# Nanobody variants against a Chitinophagaceae carboxypeptidase regulatory-like domain protein

The target is a carboxypeptidase regulatory-like domain-containing protein from Chitinophagaceae.

Target sequence: MKKTFVTLIAVCATVISLHAFRSNQTTGIKGSILPAEATVSYVWAINGTDSIKVQPVKGSFALAVKAGTYKVVIDATDPYKDAVIEKVEVKEGQVTDLGEIKLMQ

Starting nanobody, numbered sequentially along the chain: EVQLVESGGGLVQPGGSLRLSCAASGFTFSDYKMSWVRQAPGKGLEWIGRIFVVGFAVYNPSLKSLVTISRDNSKNTLYLQMNSLRAEDTATYYCATEVTPDLISGRGYWGQGTTVTVSS

Modelled complex:
Amino acid sequence: MKKTFVTLIAVCATVISLHAFRSNQTTGIKGSILPAEATVSYVWAINGTDSIKVQPVKGSFALAVKAGTYKVVIDATDPYKDAVIEKVEVKEGQVTDLGEIKLMQ
Amino acid sequence: EVQLVESGGGLVQPGGSLRLSCAASGFTFSDYKMSWVRQAPGKGLEWIGRIFVVGFAVYNPSLKSLVTISRDNSKNTLYLQMNSLRAEDTATYYCATEVTPDLISGRGYWGQGTTVTVSS
């Protein structure tokens, strides 16, 4: 009797499976406000008519936003003046870090 | 003395439009962020939005499609444009300084308000 070959075709596999899905990437803006004890009502990210806000915690803030170009407003309370950062570019899957933002009086 | 005086209220039909003005005096208007707030009969204060010194405005999400806030620093005047008005928009409308969505109390200056009635 001849041997029977089972042709495992091919293909497997590959799979396939893939993968590799990277839908978890964060898209956003972050920064720090100095002095850390300054009273700030909100940090706003504004893109046209869309806006999102967050309250900073000990001067640190992070906003989850869609990719786009934003104006960021630090809504400060007396004696500090608001800070405005123009043309903040945010790319999908990236966090744009504004660094330290020093409030003026 | 600081004064904020709203005007432009009145009777308007459903679906209509109205532009409110807030004339400011007694302070350097161009240095201040301004807010609009309303109070319907028998209800609490509802924050409409705020305009920053540089002219960007942020809004209460539930009102965003109905309202536009603008300012003219050369005239010391704040504006509220309202469109597609409904009966539930009947309220007294106030301009104010230093008011946020989490508002608080007693900070800043407020006008006496202008009444808008939306009715057939």

All structures and binding outcomes here are predictions, with no affinity measurements behind them.

## V58→A / P101→Q

The mutant V58→A / P101→Q is predicted to be deleterious. In the starting binder, V58 in CDR2 rests against target W44 and I46, while P101 in CDR3 lies against target Y42, W44 and K53. The mutant cannot be placed reliably. Alanine offers less nonpolar surface, and glutamine replaces a rigid ring with a flexible polar chain, so either swap could be responsible.

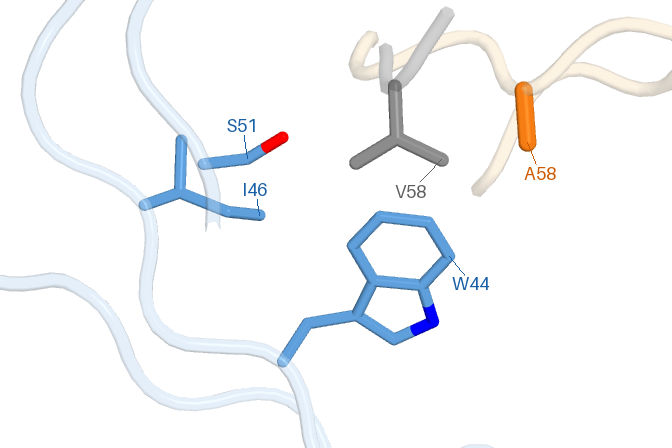
V58→A beside target W44, I46 and S51, with the old side chain gray, the new one orange and target residues blue. Throughout, dashed lines are the polar contacts of just the one model drawn; the text follows the consensus of the predictions, so the two can differ.

## E98→G / I104→G

Swapping E98→G / I104→G is predicted to be neutral. Neither CDR3 position holds a steady contact with the target before or after. Nearby, binder D102 loses its hydrogen bond to target Y42 without an evident net cost. The start remains the working design.

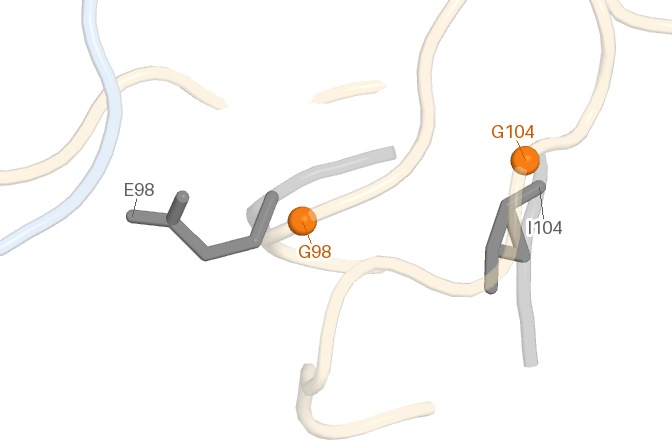
E98→G / I104→G, with no target residue near enough to draw.

## P101→G

With P101→G, the modelled interaction gets much weaker. The swap removes the ring that meets target Y42, W44 and K53, and no dependable binding position remains. Glycine probably costs both contact surface and CDR3 stiffness. The working design keeps proline.

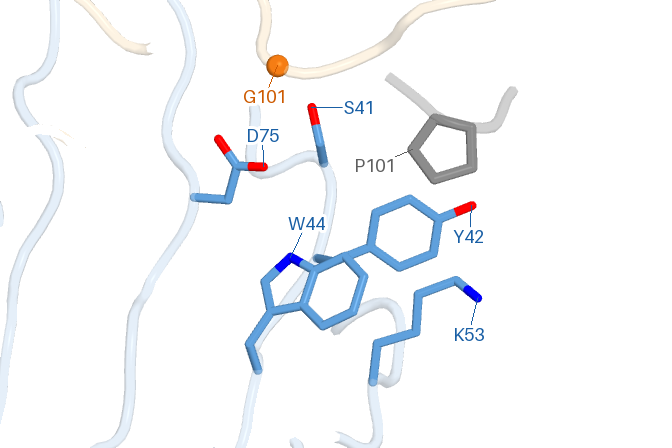
P101→G laid onto the earlier pose, with target S41, Y42, W44, K53 and D75.

## F52→K / V58→I

The F52→K / V58→I mutant is far less likely to bind, by the model. Binder F52 in CDR2 covers target W44, V73 and D75, and V58 adjoins it on target W44 and I46. The mutant has no clear pose. Lysine would bring a charge into a largely nonpolar patch, and isoleucine might crowd it, but the two effects cannot be separated.

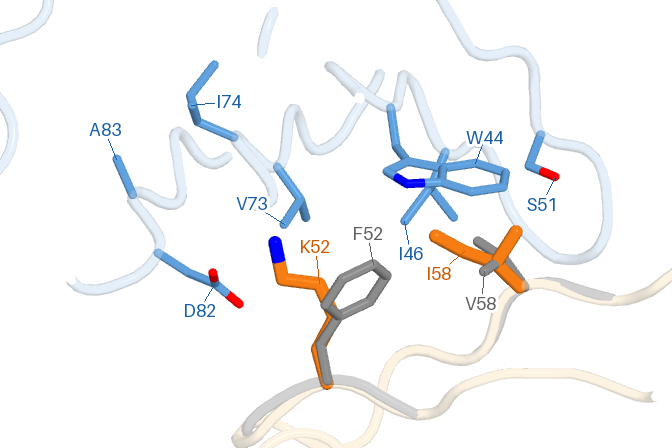
F52→K / V58→I laid onto the earlier pose, with target W44, I46, S51, V73, I74, D82 and A83.

## R50→H / R107→L

R50→H / R107→L is predicted to be very harmful. Binder R50 in CDR2 forms a salt bridge with target D75, whereas R107 in CDR3 has no lasting target contact. The mutant does not dock convincingly. Histidine is shorter and mostly uncharged, which makes a lost bridge the likelier cause, though an indirect effect of L107 is possible.

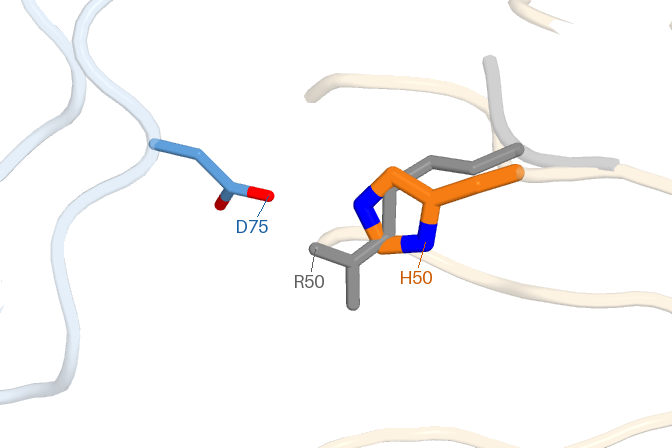
R50→H beside target D75.

## F52→Y / F56→E

The mutant F52→Y / F56→E is expected to be a much weaker binder. In CDR2, F52 sits on target W44, V73 and D75, and F56 on target K71 and V84. After the swaps, placement is uncertain. Glutamate might pair with K71 but gives up a broad nonpolar face, and tyrosine adds a hydroxyl that may be hard to bury. Either could hurt.

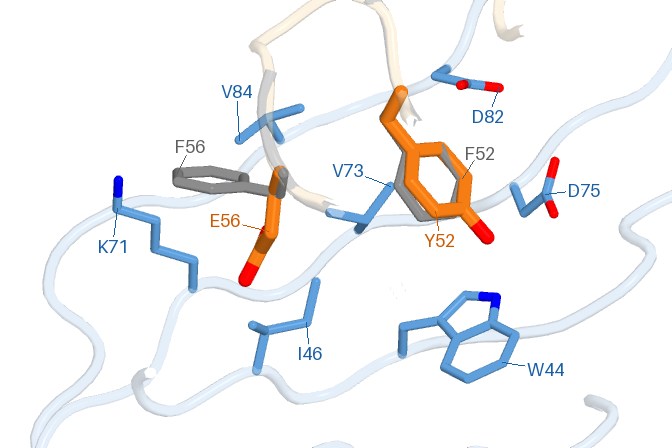
F52→Y / F56→E laid onto the earlier pose, with target W44, I46, K71, V73, D75, D82 and V84.

## R50→N / P101→L

R50→N / P101→L is predicted to be strongly deleterious. Asparagine cannot reproduce the salt bridge to target D75, and leucine changes the shape presented to target Y42, W44 and K53. The model finds no trustworthy pose, perhaps because two parts of the interface are disturbed at once.

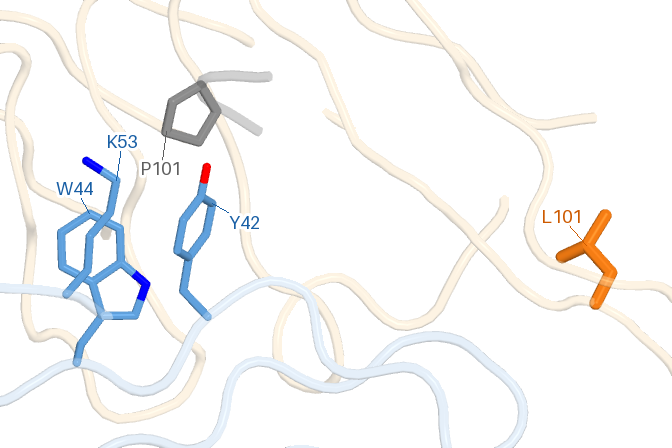
P101→L laid onto the earlier pose, with target Y42, W44 and K53.

## V54→Q

With V54→Q, the modelled interaction gets much stronger. Binder V54 in CDR2 leans on target V84, while glutamine only grazes it, so the contacts do not explain the gain. A polar side chain may simply suit this spot better. This mutant becomes the working design.

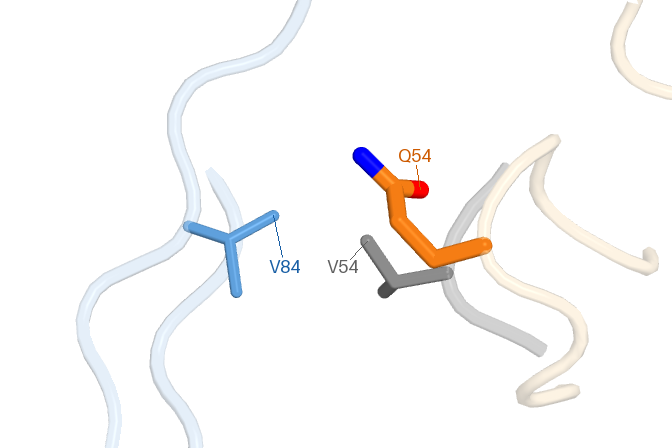
V54→Q beside target V84.

## R50→Y / D102→T

The R50→Y / D102→T mutant is expected to be a far weaker binder than the working design. Binder Y50 still reaches target D75, but through a hydrogen bond instead of a salt bridge. In CDR3, T102 keeps the hydrogen bond to target Y42 and also presses against that residue. Losing the positive charge at 50 is a plausible cause, although neither swap is tested alone.

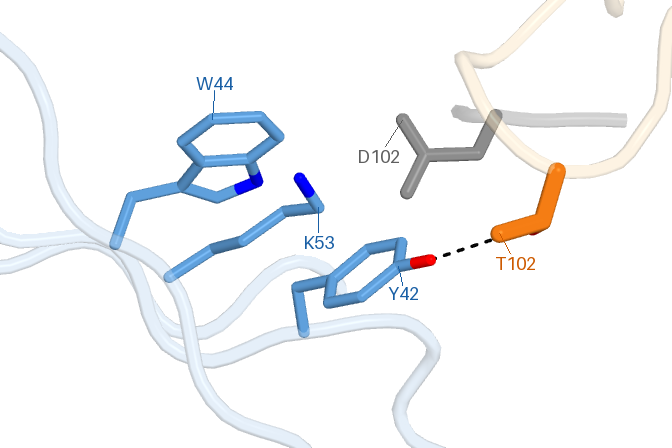
D102→T beside target Y42, W44 and K53.

## V58→L / D102→E

Swapping V58→L / D102→E is predicted to be very harmful. In the working design, V58 fits against target W44, I46 and S51, and D102 hydrogen bonds to target Y42. Both swaps preserve the chemistry while lengthening the side chain, yet the mutant has no reliable pose. This suggests that shape or reach matters at one or both positions.

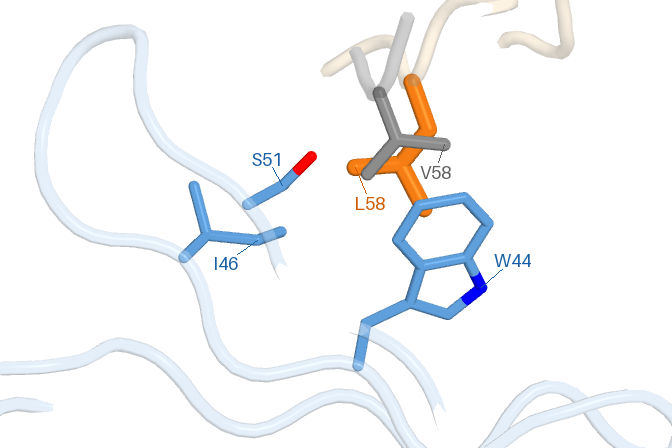
V58→L beside target W44, I46 and S51.

## F56→Y / V58→Q

By the model, F56→Y / V58→Q makes the nanobody much less likely to bind. The working design's F56 spans target I46, K71, V73 and V84, and its V58 meets target W44, I46 and S51. Both swaps put polar groups over this mostly hydrophobic surface, which may be why no clear binding position emerges.

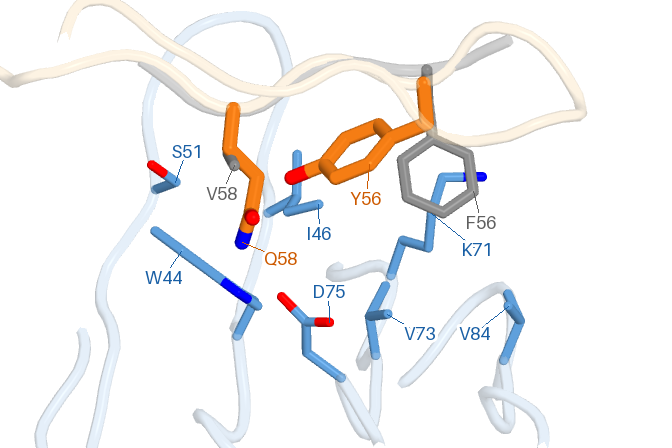
F56→Y / V58→Q laid onto the earlier pose, with target W44, I46, S51, K71, V73, D75 and V84.

## R50→K / P101→Y

R50→K / P101→Y is predicted to be beneficial. Binder K50 preserves the salt bridge to target D75. The pose shifts, and where P101 lies against target S41 and Y42 in the working design, Y101 finds no steady partner. The contacts alone do not account for the gain, though the new pose may suit lysine's shorter reach. Both swaps are carried forward.

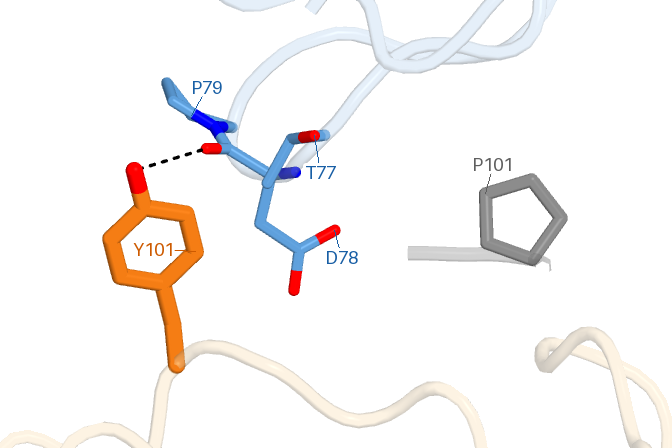
P101→Y with the old binder laid onto the new pose, near target T77, D78 and P79.

## K33→I / V58→F

With K33→I / V58→F, the modelled interaction gets far weaker. Binder K33 in CDR1 forms salt bridges with target D75 and D82 and a hydrogen bond to the backbone of target A76. Isoleucine can make none of these. Phenylalanine may also be too bulky for valine's place on target W44 and I46. The mutant cannot be positioned with confidence, and either swap could contribute.

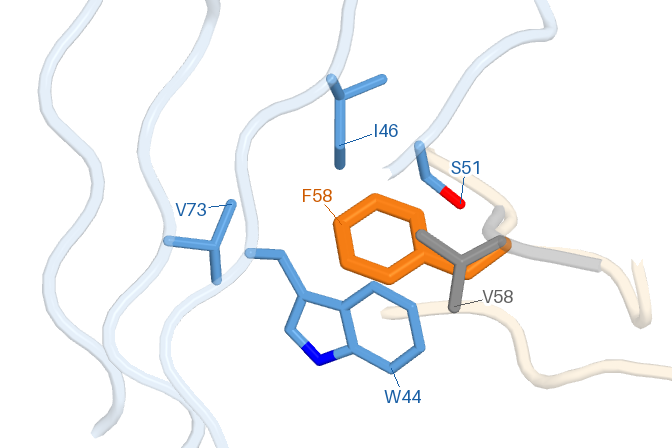
V58→F laid onto the earlier pose, with target W44, I46, S51 and V73.

## T100→N / Y101→D

The CDR3 mutant T100→N / Y101→D is predicted to be helpful. As the pose shifts, binder position 100 goes from brushing target T77 and D78 to brushing S41 and D75. Unlike Y101, D101 finds a partner, forming a salt bridge with target K53, and binder D102 regains its hydrogen bond to target Y42. These gains probably outweigh a new approach of like charges, binder E98 and target D75. Both swaps join the working design.

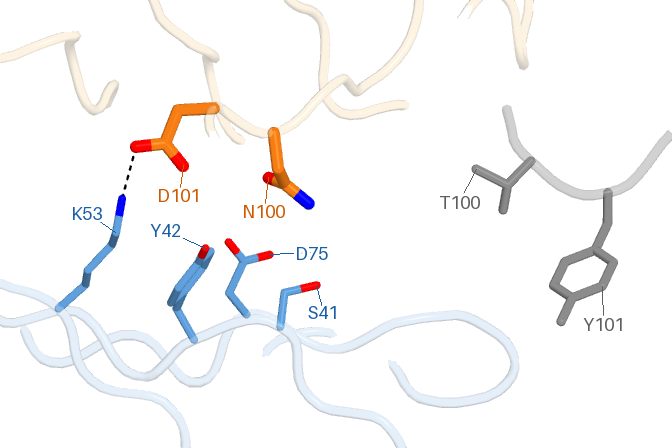
T100→N / Y101→D with the old binder laid onto the new pose, near target S41, Y42, K53 and D75.

## K33→R / D102→P

K33→R / D102→P is predicted to be strongly deleterious. Binder R33 keeps the bridges to target D75 and D82 and the bond to the A76 backbone, but lacks lysine's close packing against D82. P102 gives up both the hydrogen bond and the packing with target Y42. The pose moves, and binder D101 loses its bridge to target K53. Most of the lost contacts are in CDR3, which points toward proline without clearing arginine.

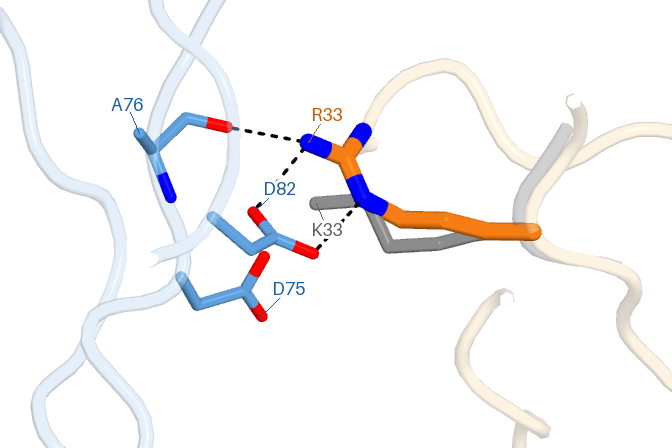
K33→R beside target D75, A76 and D82.

## E98→G / D101→P

The mutant E98→G / D101→P is expected to be a stronger binder. Glycine removes the negative charge close to target D75, while proline trades the salt bridge with target K53 for packing against Y42, W44 and K53. E98→G also appears in the earlier neutral pair, but there E98 has no steady target contact, so its value may depend on the pose. Either swap could supply the gain, and both are kept.

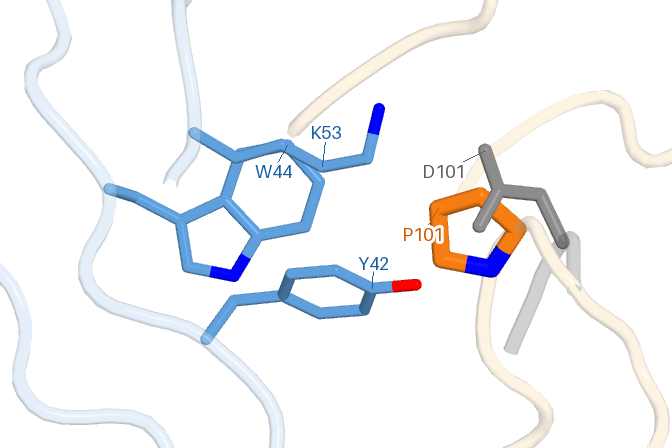
D101→P beside target Y42, W44 and K53.

## R50→K / V54→Q / E98→G / T100→N

The best design overall carries these swaps, with position 101 back at proline. It is expected to be a much stronger binder than the start, and its interface is predicted with confidence.

Final sequence: EVQLVESGGGLVQPGGSLRLSCAASGFTFSDYKMSWVRQAPGKGLEWIGKIFVQGFAVYNPSLKSLVTISRDNSKNTLYLQMNSLRAEDTATYYCATGVNPDLISGRGYWGQGTTVTVSS

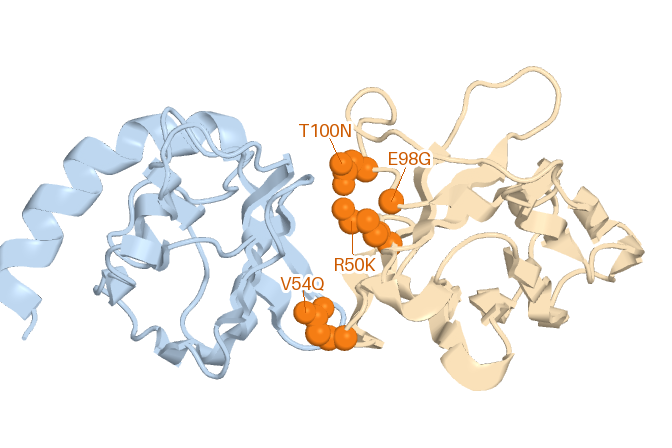
The final complex, with the target pale blue, the binder pale orange and side chains that differ from the start as orange spheres.

## What this target wants from a binder

The predictions favor positive charges facing target D75 and D82. Binder K33 bridges both and bonds to the target's A76 backbone, while K50 adds another bridge to D75. Lysine and arginine can each make the bridge from position 50. Every mutant that removes the charge at 33 or 50 fares much worse, though each also carries a second swap.

Over the target's strands, the predictions favor nonpolar CDR2 side chains: F52 on target V73 and D75, F56 on I46, K71, V73 and V84, and V58 on W44, I46 and S51. No replacement at these binder positions appears in an improved mutant, although all are tested in pairs. At binder position 54, glutamine over valine is the only gain traced to a single swap. Framework K64 supplies a salt bridge to target D50 and is never varied.

In CDR3, the favored design sets P101 against target Y42, W44 and K53, with N100 hydrogen bonding to target S41 and resting on Y42. Tyrosine and aspartate at 101 also occur in improved mutants, with shifted poses, so proline is not the only option. The predictions argue against glycine at 101 and, less directly, against proline at 102, an acidic side chain close to target D75, and added polarity or altered bulk at 52, 56 and 58.